# Side chain changes in a nanobody against an IclR family regulator

The target is an IclR family transcriptional regulator from Actinomycetes, possibly a single domain of it.

Target sequence: MTTDTAPHLTDTGEPSGGRATAGANASEKTLLVLEAALTHSRFSKVVESTGLAKATTHRILGTLLGHGFVALAADGSYLPGPKILSLAGRALERIDISAIAQPFVDDLVAKAHCTVHLGVVNGDEIVYLIRSDSDKPYRMPSRVGNAIPLHSSGIGKAVLSGYTDDSLRRFVERAGLAPRTEHTITTLDALRAEVATVRELGYAMDREENVPGLVCVAAPIRDHTRTITYGVSISTLTLEHTIDQVEAMAPMAIETADKISVALGYNA

Starting nanobody, numbered sequentially along the chain: QLQLVESGGGLVQAGGSMRLSCAASGTGTIRLVGWHRQAPGKQRELVAKILGGTPSYDDSVKGRFTISRDNTKNTVYLQMNSLKVEDTAVYYCAAVSRSEDMTLYWGQGTQVTVSS

The two are predicted to dock like this:
Amino acid sequence: MTTDTAPHLTDTGEPSGGRATAGANASEKTLLVLEAALTHSRFSKVVESTGLAKATTHRILGTLLGHGFVALAADGSYLPGPKILSLAGRALERIDISAIAQPFVDDLVAKAHCTVHLGVVNGDEIVYLIRSDSDKPYRMPSRVGNAIPLHSSGIGKAVLSGYTDDSLRRFVERAGLAPRTEHTITTLDALRAEVATVRELGYAMDREENVPGLVCVAAPIRDHTRTITYGVSISTLTLEHTIDQVEAMAPMAIETADKISVALGYNA
Amino acid sequence: QLQLVESGGGLVQAGGSMRLSCAASGTGTIRLVGWHRQAPGKQRELVAKILGGTPSYDDSVKGRFTISRDNTKNTVYLQMNSLKVEDTAVYYCAAVSRSEDMTLYWGQGTQVTVSS
């Protein structure tokens, strides 16, 4: 039976539920089996995951094996094939984080009416890659390419939340915790406590810790390796917002960070 | 570069009045300016601001404080009436220059002490 699930999307009264794959066309079935074979190592789990008949699944796996998308280990388990590795390598070479993230950053500016930054960790500092300004008649004191400390910035602390305790200690030994304002965290123990709070909350606050009068809320961005190397922040002035008002924007920052993470291949 | 200098602080009895001034000098035009205060042991908080002639106030000072601006003198004022002991703080002027100048400026602060 041919199954035409139509680019018309579909809700033409087809049965739903976990067995909707019975209506999938041949291309869709191939993609389902491929994804299942890269996730599970056993044939029975691949069949279970896709919901396809054993014979259909077996035929598709044979095709994937023959084209190098899947490989067999000595014990008969499935592994990613050399074609997957080649394609992934070429795809990673083409990733432009700024181009990928820009639309999500602009959307956040429109919602928050504040300047939004995207930054990357480079050594022991954050470097801004994107700055998107709100419609306000003044600009925040920041520039693309500027480097800022990890310990006194929202994006920096969001990145530090992914460090092990040993990595955090080594960072402090290497870079120090220079005071920038009266609010800067200047001891390892205080930084540990702050990082623990960031992990619990899923966001970091810069409470005038880098520049007096500047407040940020930032959220971590994860890539396909699940590593936190980027962050997004909503930045404003105490002339415009209280610290509590900025913290109340954390859900928007988190949502934006999650969307960028998905776009970078992060699969929670 | 813009410099901000506050003046007008000092000692005043509760119920009294005081006027703070923030004189701006140097290059640039101010678009957003305001007053923060920091009481002993507390976080610095915004008291009042003015953007393009439109004032805005913290609830704790509404009706008692008035922010105003004299563009000819490039000076911002904070008129503080009906002062309370809890208004005791160091008052700081802060300003953002034109949209092309991405610099936030702070004054050195002026002490206001309200005695009972």

All structures and binding effects described here are computed predictions, not laboratory measurements.

## CDR1 and CDR3 at the target surface

The first candidate is R31V in CDR1, where the arginine only grazes target P137. Next to the running best, here the starting nanobody, this variant is predicted to bind better. V31 rests against target Y138, as does binder L51, and binder R98 gains a hydrogen bond to the backbone of target P137. A compact nonpolar side chain probably suits this proline and tyrosine patch better than a long charged one. R31V is carried forward.

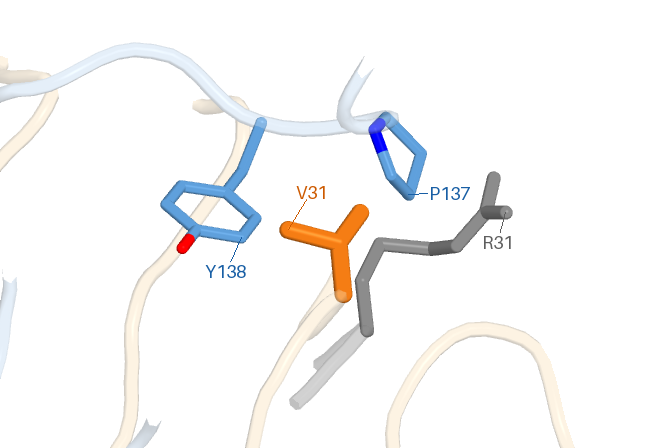
R31V beside target P137 and Y138, with the old side chain gray, the new one orange and target residues blue. Here and below, any dashes link polar atoms that lie close in one sampled model; the description keeps to bonds found in a majority of the models.

V96I enlarges a CDR3 valine that lies against target Y138. Compared with the running best, it is predicted to leave affinity about the same. I96 keeps that contact, and binder V31 picks up target P137. The extra carbon seems tolerated without adding much, and V96 stays.

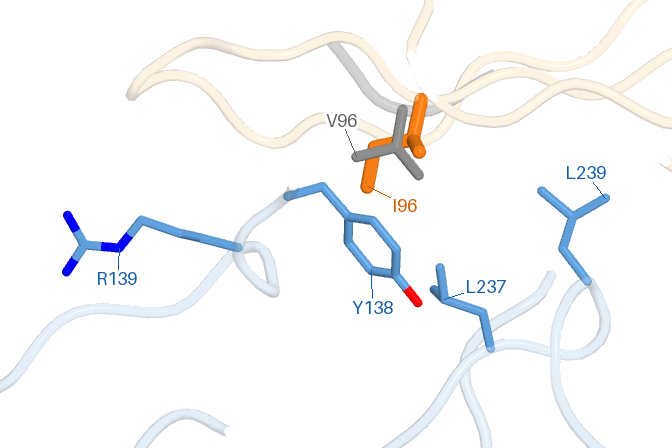
V96I with target Y138, R139, L237 and L239.

L104Y replaces a CDR3 leucine that sits on target G213 and L214. Modelled binding goes down sharply. Y104 touches target P212, G213, L237 and L239, and hydrogen bonds to target T238 and the backbones of T238 and L239. Binder K49 gains packing against target L239, while binder A94 loses it. The longer contact list does not explain the drop, though the large ring may disturb a fit that suits leucine.

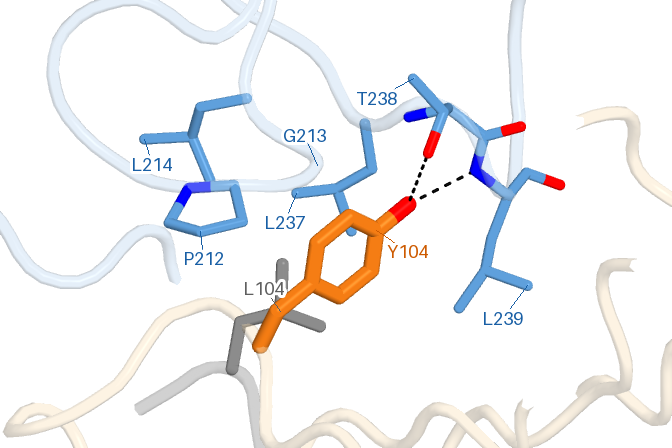
L104Y among target P212, G213, L214, L237, T238 and L239.

L32D changes a CDR1 leucine nestled against target Y138, L239 and E240. Its predicted affinity comes out far behind the running best. No reliable pose emerges, so there are no new contacts to read. Aspartate would remove nonpolar surface and put a negative charge near target E240, both plausible costs.

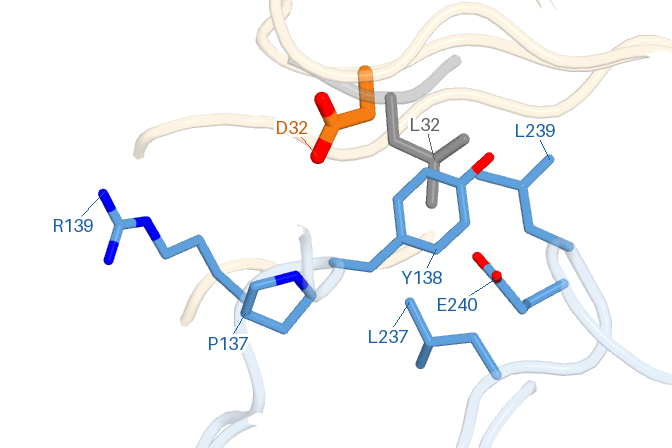
L32D with nearby target residues including Y138, L239 and E240.

R98F swaps out the CDR3 arginine that hydrogen bonds to the backbone of target P137. Next to the running best, this variant is expected to bind worse. F98 leans on that proline instead, binder V31 loses target Y138, and binder K49 gains packing against target L239. The ring contact apparently does not repay the lost hydrogen bond and the lost packing at position 31.

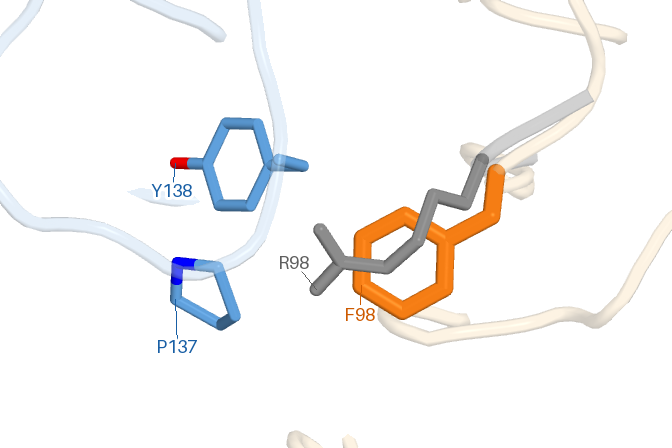
R98F beside target P137 and Y138.

G34Y adds a side chain where a CDR1 glycine just brushes target L239. Compared with the running best, it is predicted to reduce affinity greatly. The nanobody can no longer be placed with confidence. The glycine likely leaves room for target L239 to settle against the binder, and a tyrosine would occupy that room.

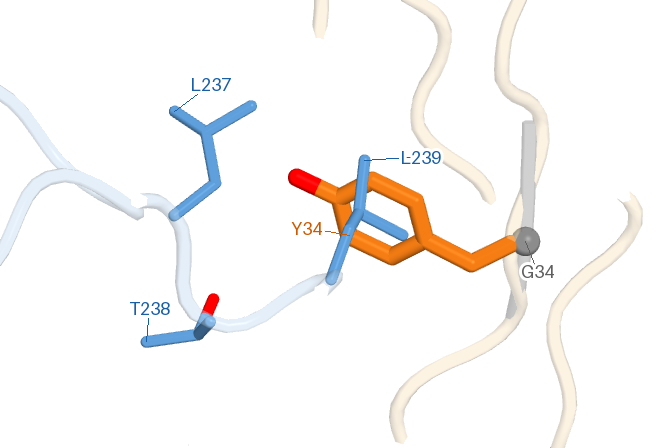
G34Y laid onto the earlier design's pose, with target L237, T238 and L239.

V96Q puts a polar amide in place of the valine against target Y138. Computed binding goes down relative to the running best. The pose shifts, and Q96 lies against target L237 and L239. Binder D101 meets target P141, while binder T103 touches target P212 and binder L104 forms a backbone hydrogen bond with it. In exchange, binder L32 loses target Y138, and binder H36 loses its hydrogen bond and packing with target T238. Since isoleucine is tolerated, position 96 seems to need a branched nonpolar residue to hold the original arrangement.

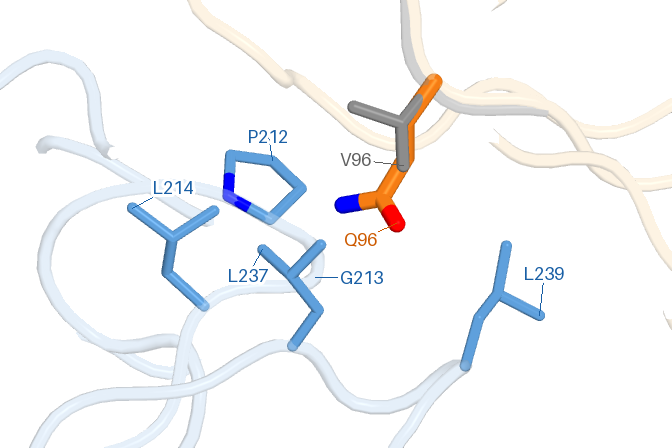
V96Q with the old binder laid onto the new pose, showing target P212, G213, L214, L237 and L239.

E100W replaces a CDR3 glutamate in glancing contact with target R143. Its predicted affinity comes out behind the running best. W100 finds no lasting partner, although binder M102 gains contact with target P141. The change may trade a weak charge attraction for a large ring with nothing to cover.

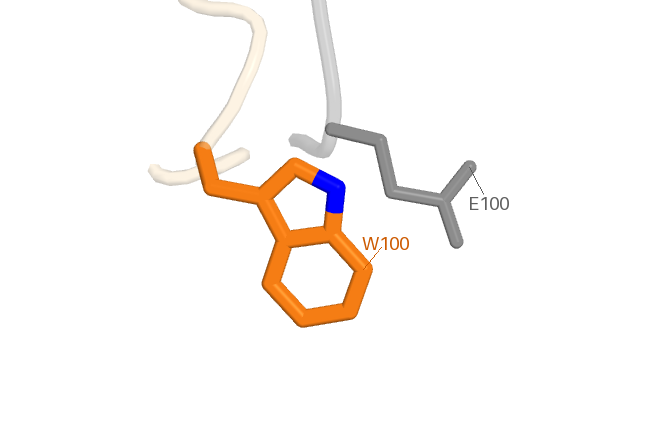
E100W with the old binder laid onto the new pose and no target residue near enough to draw.

## Around target P137 and Y138

V31L lengthens the CDR1 valine resting on target Y138. Next to the running best, this variant is predicted to bind far worse. It yields no trustworthy pose, so contacts cannot explain the result. Valine outranks both arginine and leucine here, which suggests that its short, beta-branched shape matters and that being nonpolar is not enough.

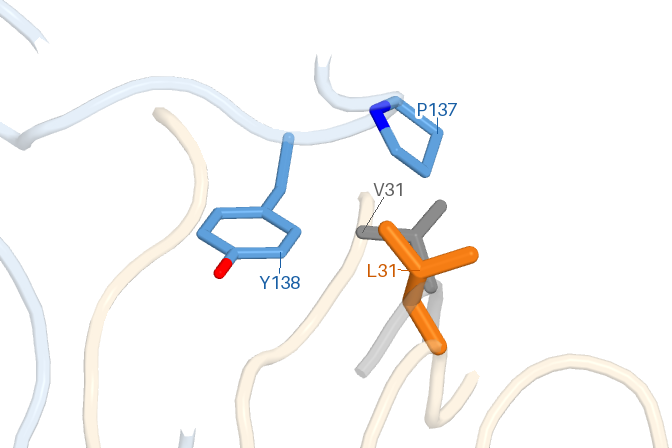
V31L beside target P137 and Y138.

L51F alters a CDR2 leucine that spans target P137 and Y138. Compared with the running best, it is predicted to reduce affinity. F51 keeps the proline contact but loses the tyrosine, perhaps because a flat, rigid ring cannot follow this surface as leucine does.

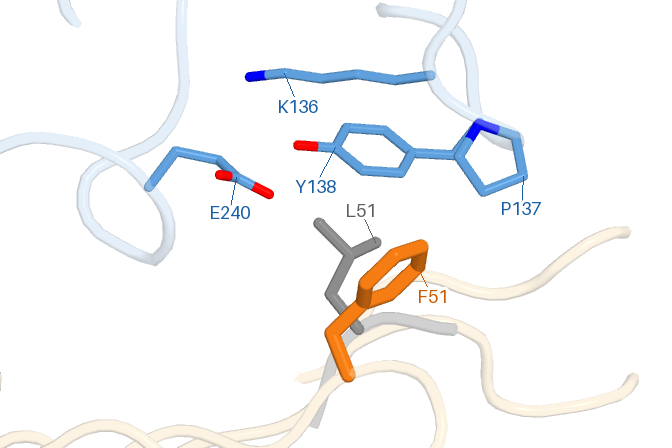
L51F with target K136, P137, Y138 and E240.

L51N exchanges the same leucine, on target P137 and Y138, for a polar residue of similar shape. Modelled binding goes down. N51 holds no persistent contact with the target. Taken with L51F, this points to a need for a medium-sized aliphatic side chain, and L51 stays.

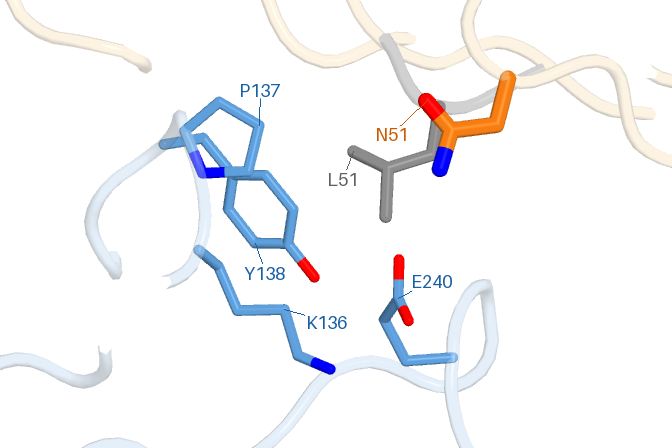
L51N with target K136, P137, Y138 and E240.

S97T adds a methyl group to a CDR3 serine that has no stable target contact. Its predicted affinity comes out ahead of the running best. T97 only skims target Y138, while binder V31 gains target P137 and binder L51 loses target Y138. These small shifts do not clearly explain the gain, but threonine's branching may steady the loop. The running best is now R31V/S97T.

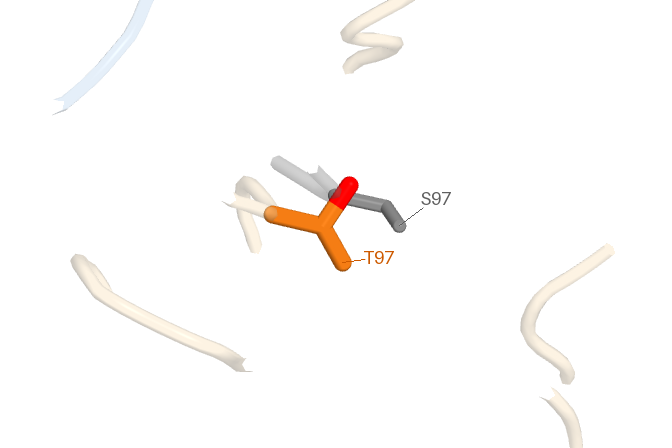
S97T, with no target residue close enough to draw.

## The far end of CDR3 and CDR1 position 32

L104K puts a lysine in place of the leucine that, in the running best, lies on target G213. This variant is expected to bind far worse, and no dependable pose is found. Burying a charge in a snug contact is the likely penalty. With tyrosine also far behind, the site appears to favor both leucine's size and its nonpolar character.

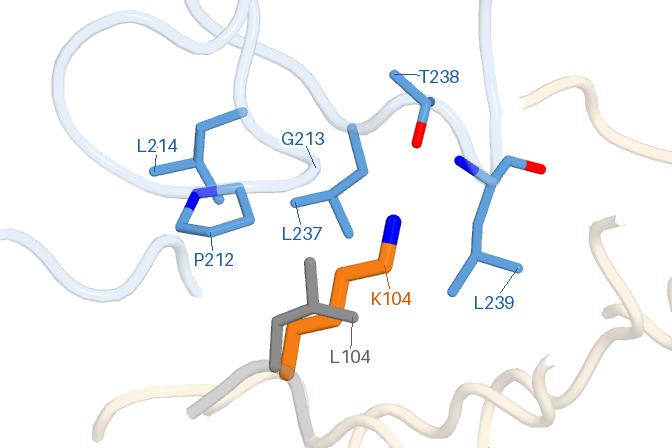
L104K laid onto the earlier design's pose, with target P212, G213, L214, L237, T238 and L239.

M102F replaces a CDR3 methionine lying against target Y138 and R139. Compared with the running best, it is predicted to roughly preserve affinity. F102 contacts target P141 instead, so one patch of packing seems to substitute for another. M102 stays.

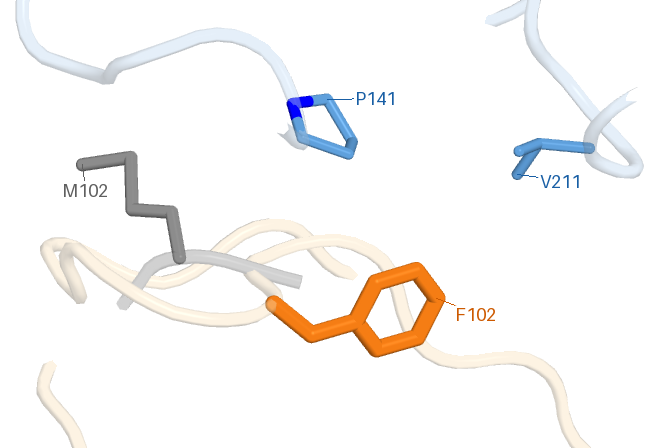
M102F with the old binder laid onto the new pose, showing target P141 and V211.

L32I moves the branch point of the leucine that touches target Y138, L239 and E240. Computed binding goes down relative to the running best. I32 touches the same residues, so the contacts alone give no reason. The loss is smaller than with aspartate, suggesting that nonpolar character matters most here and that leucine's exact shape refines the fit.

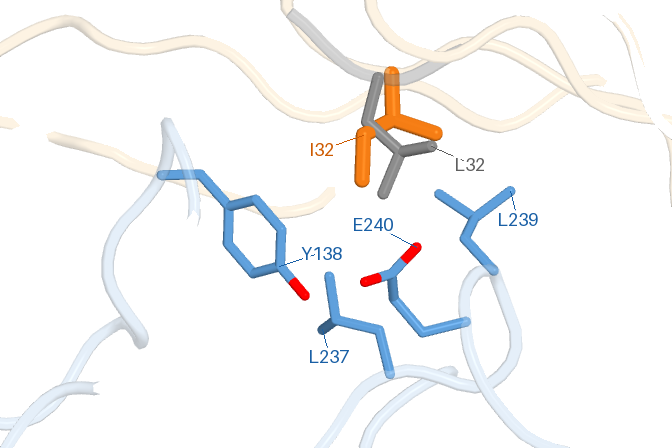
L32I with target Y138, L237, L239 and E240.

T103S removes a methyl group from a CDR3 threonine in faint contact with target P141. Its predicted affinity comes out ahead of the running best. S103 has no consistent target contact, so any benefit is probably indirect, perhaps through how the loop settles. T103S is carried forward.

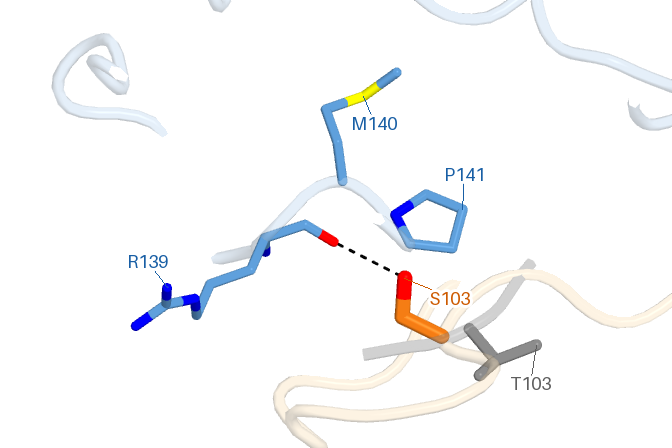
T103S with target R139, M140 and P141.

## The interface as a whole

The best candidate overall is R31V/S97T/T103S. It is predicted to bind far better than the starting nanobody, with moderate confidence in the modelled interface.

Final sequence: QLQLVESGGGLVQAGGSMRLSCAASGTGTIVLVGWHRQAPGKQRELVAKILGGTPSYDDSVKGRFTISRDNTKNTVYLQMNSLKVEDTAVYYCAAVTRSEDMSLYWGQGTQVTVSS

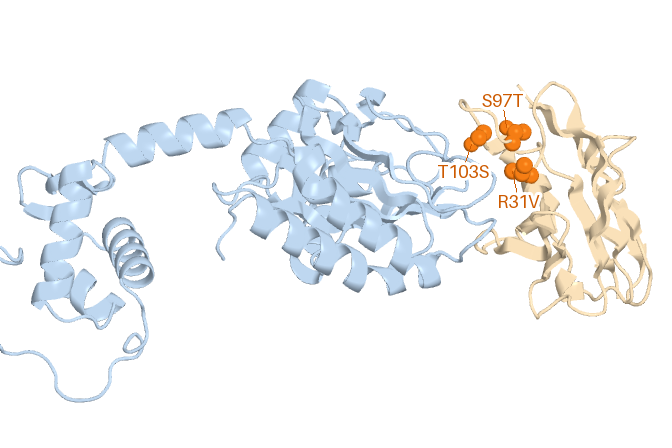
The whole final complex, with the target pale blue, the binder pale orange and the R31V/S97T/T103S side chains as orange spheres.

The predictions favor a binder that fits aliphatic side chains closely against the target's loops. Binder L32 bridges target Y138, L239 and E240, binder L104 covers target G213, and binder L51 meets target P137. Leucine outranks every alternative tried at these positions. Binder position 96, against target Y138, accepts valine or isoleucine.

Several residues that are never varied also carry the modelled interface, many of them in the framework. Binder H36, L46 and A94 gather around target L239, and H36 hydrogen bonds to target T238. Binder W106 covers target P212 and G213 and hydrogen bonds to the proline's backbone. Salt bridges join binder R44, K49 and D101 to target E208, E240 and R143, respectively.

At the margins, the predictions favor small binder residues: valine at 31, threonine at 97 and serine at 103, although none is a main contact in the final model. They also favor keeping binder G34, R98 and E100. What they disfavor is charge at 32 or 104, polar amides at 51 or 96, and a longer side chain at 31. New aromatic rings lower predicted affinity at 34, 51, 98, 100 and 104, and only break even at 102.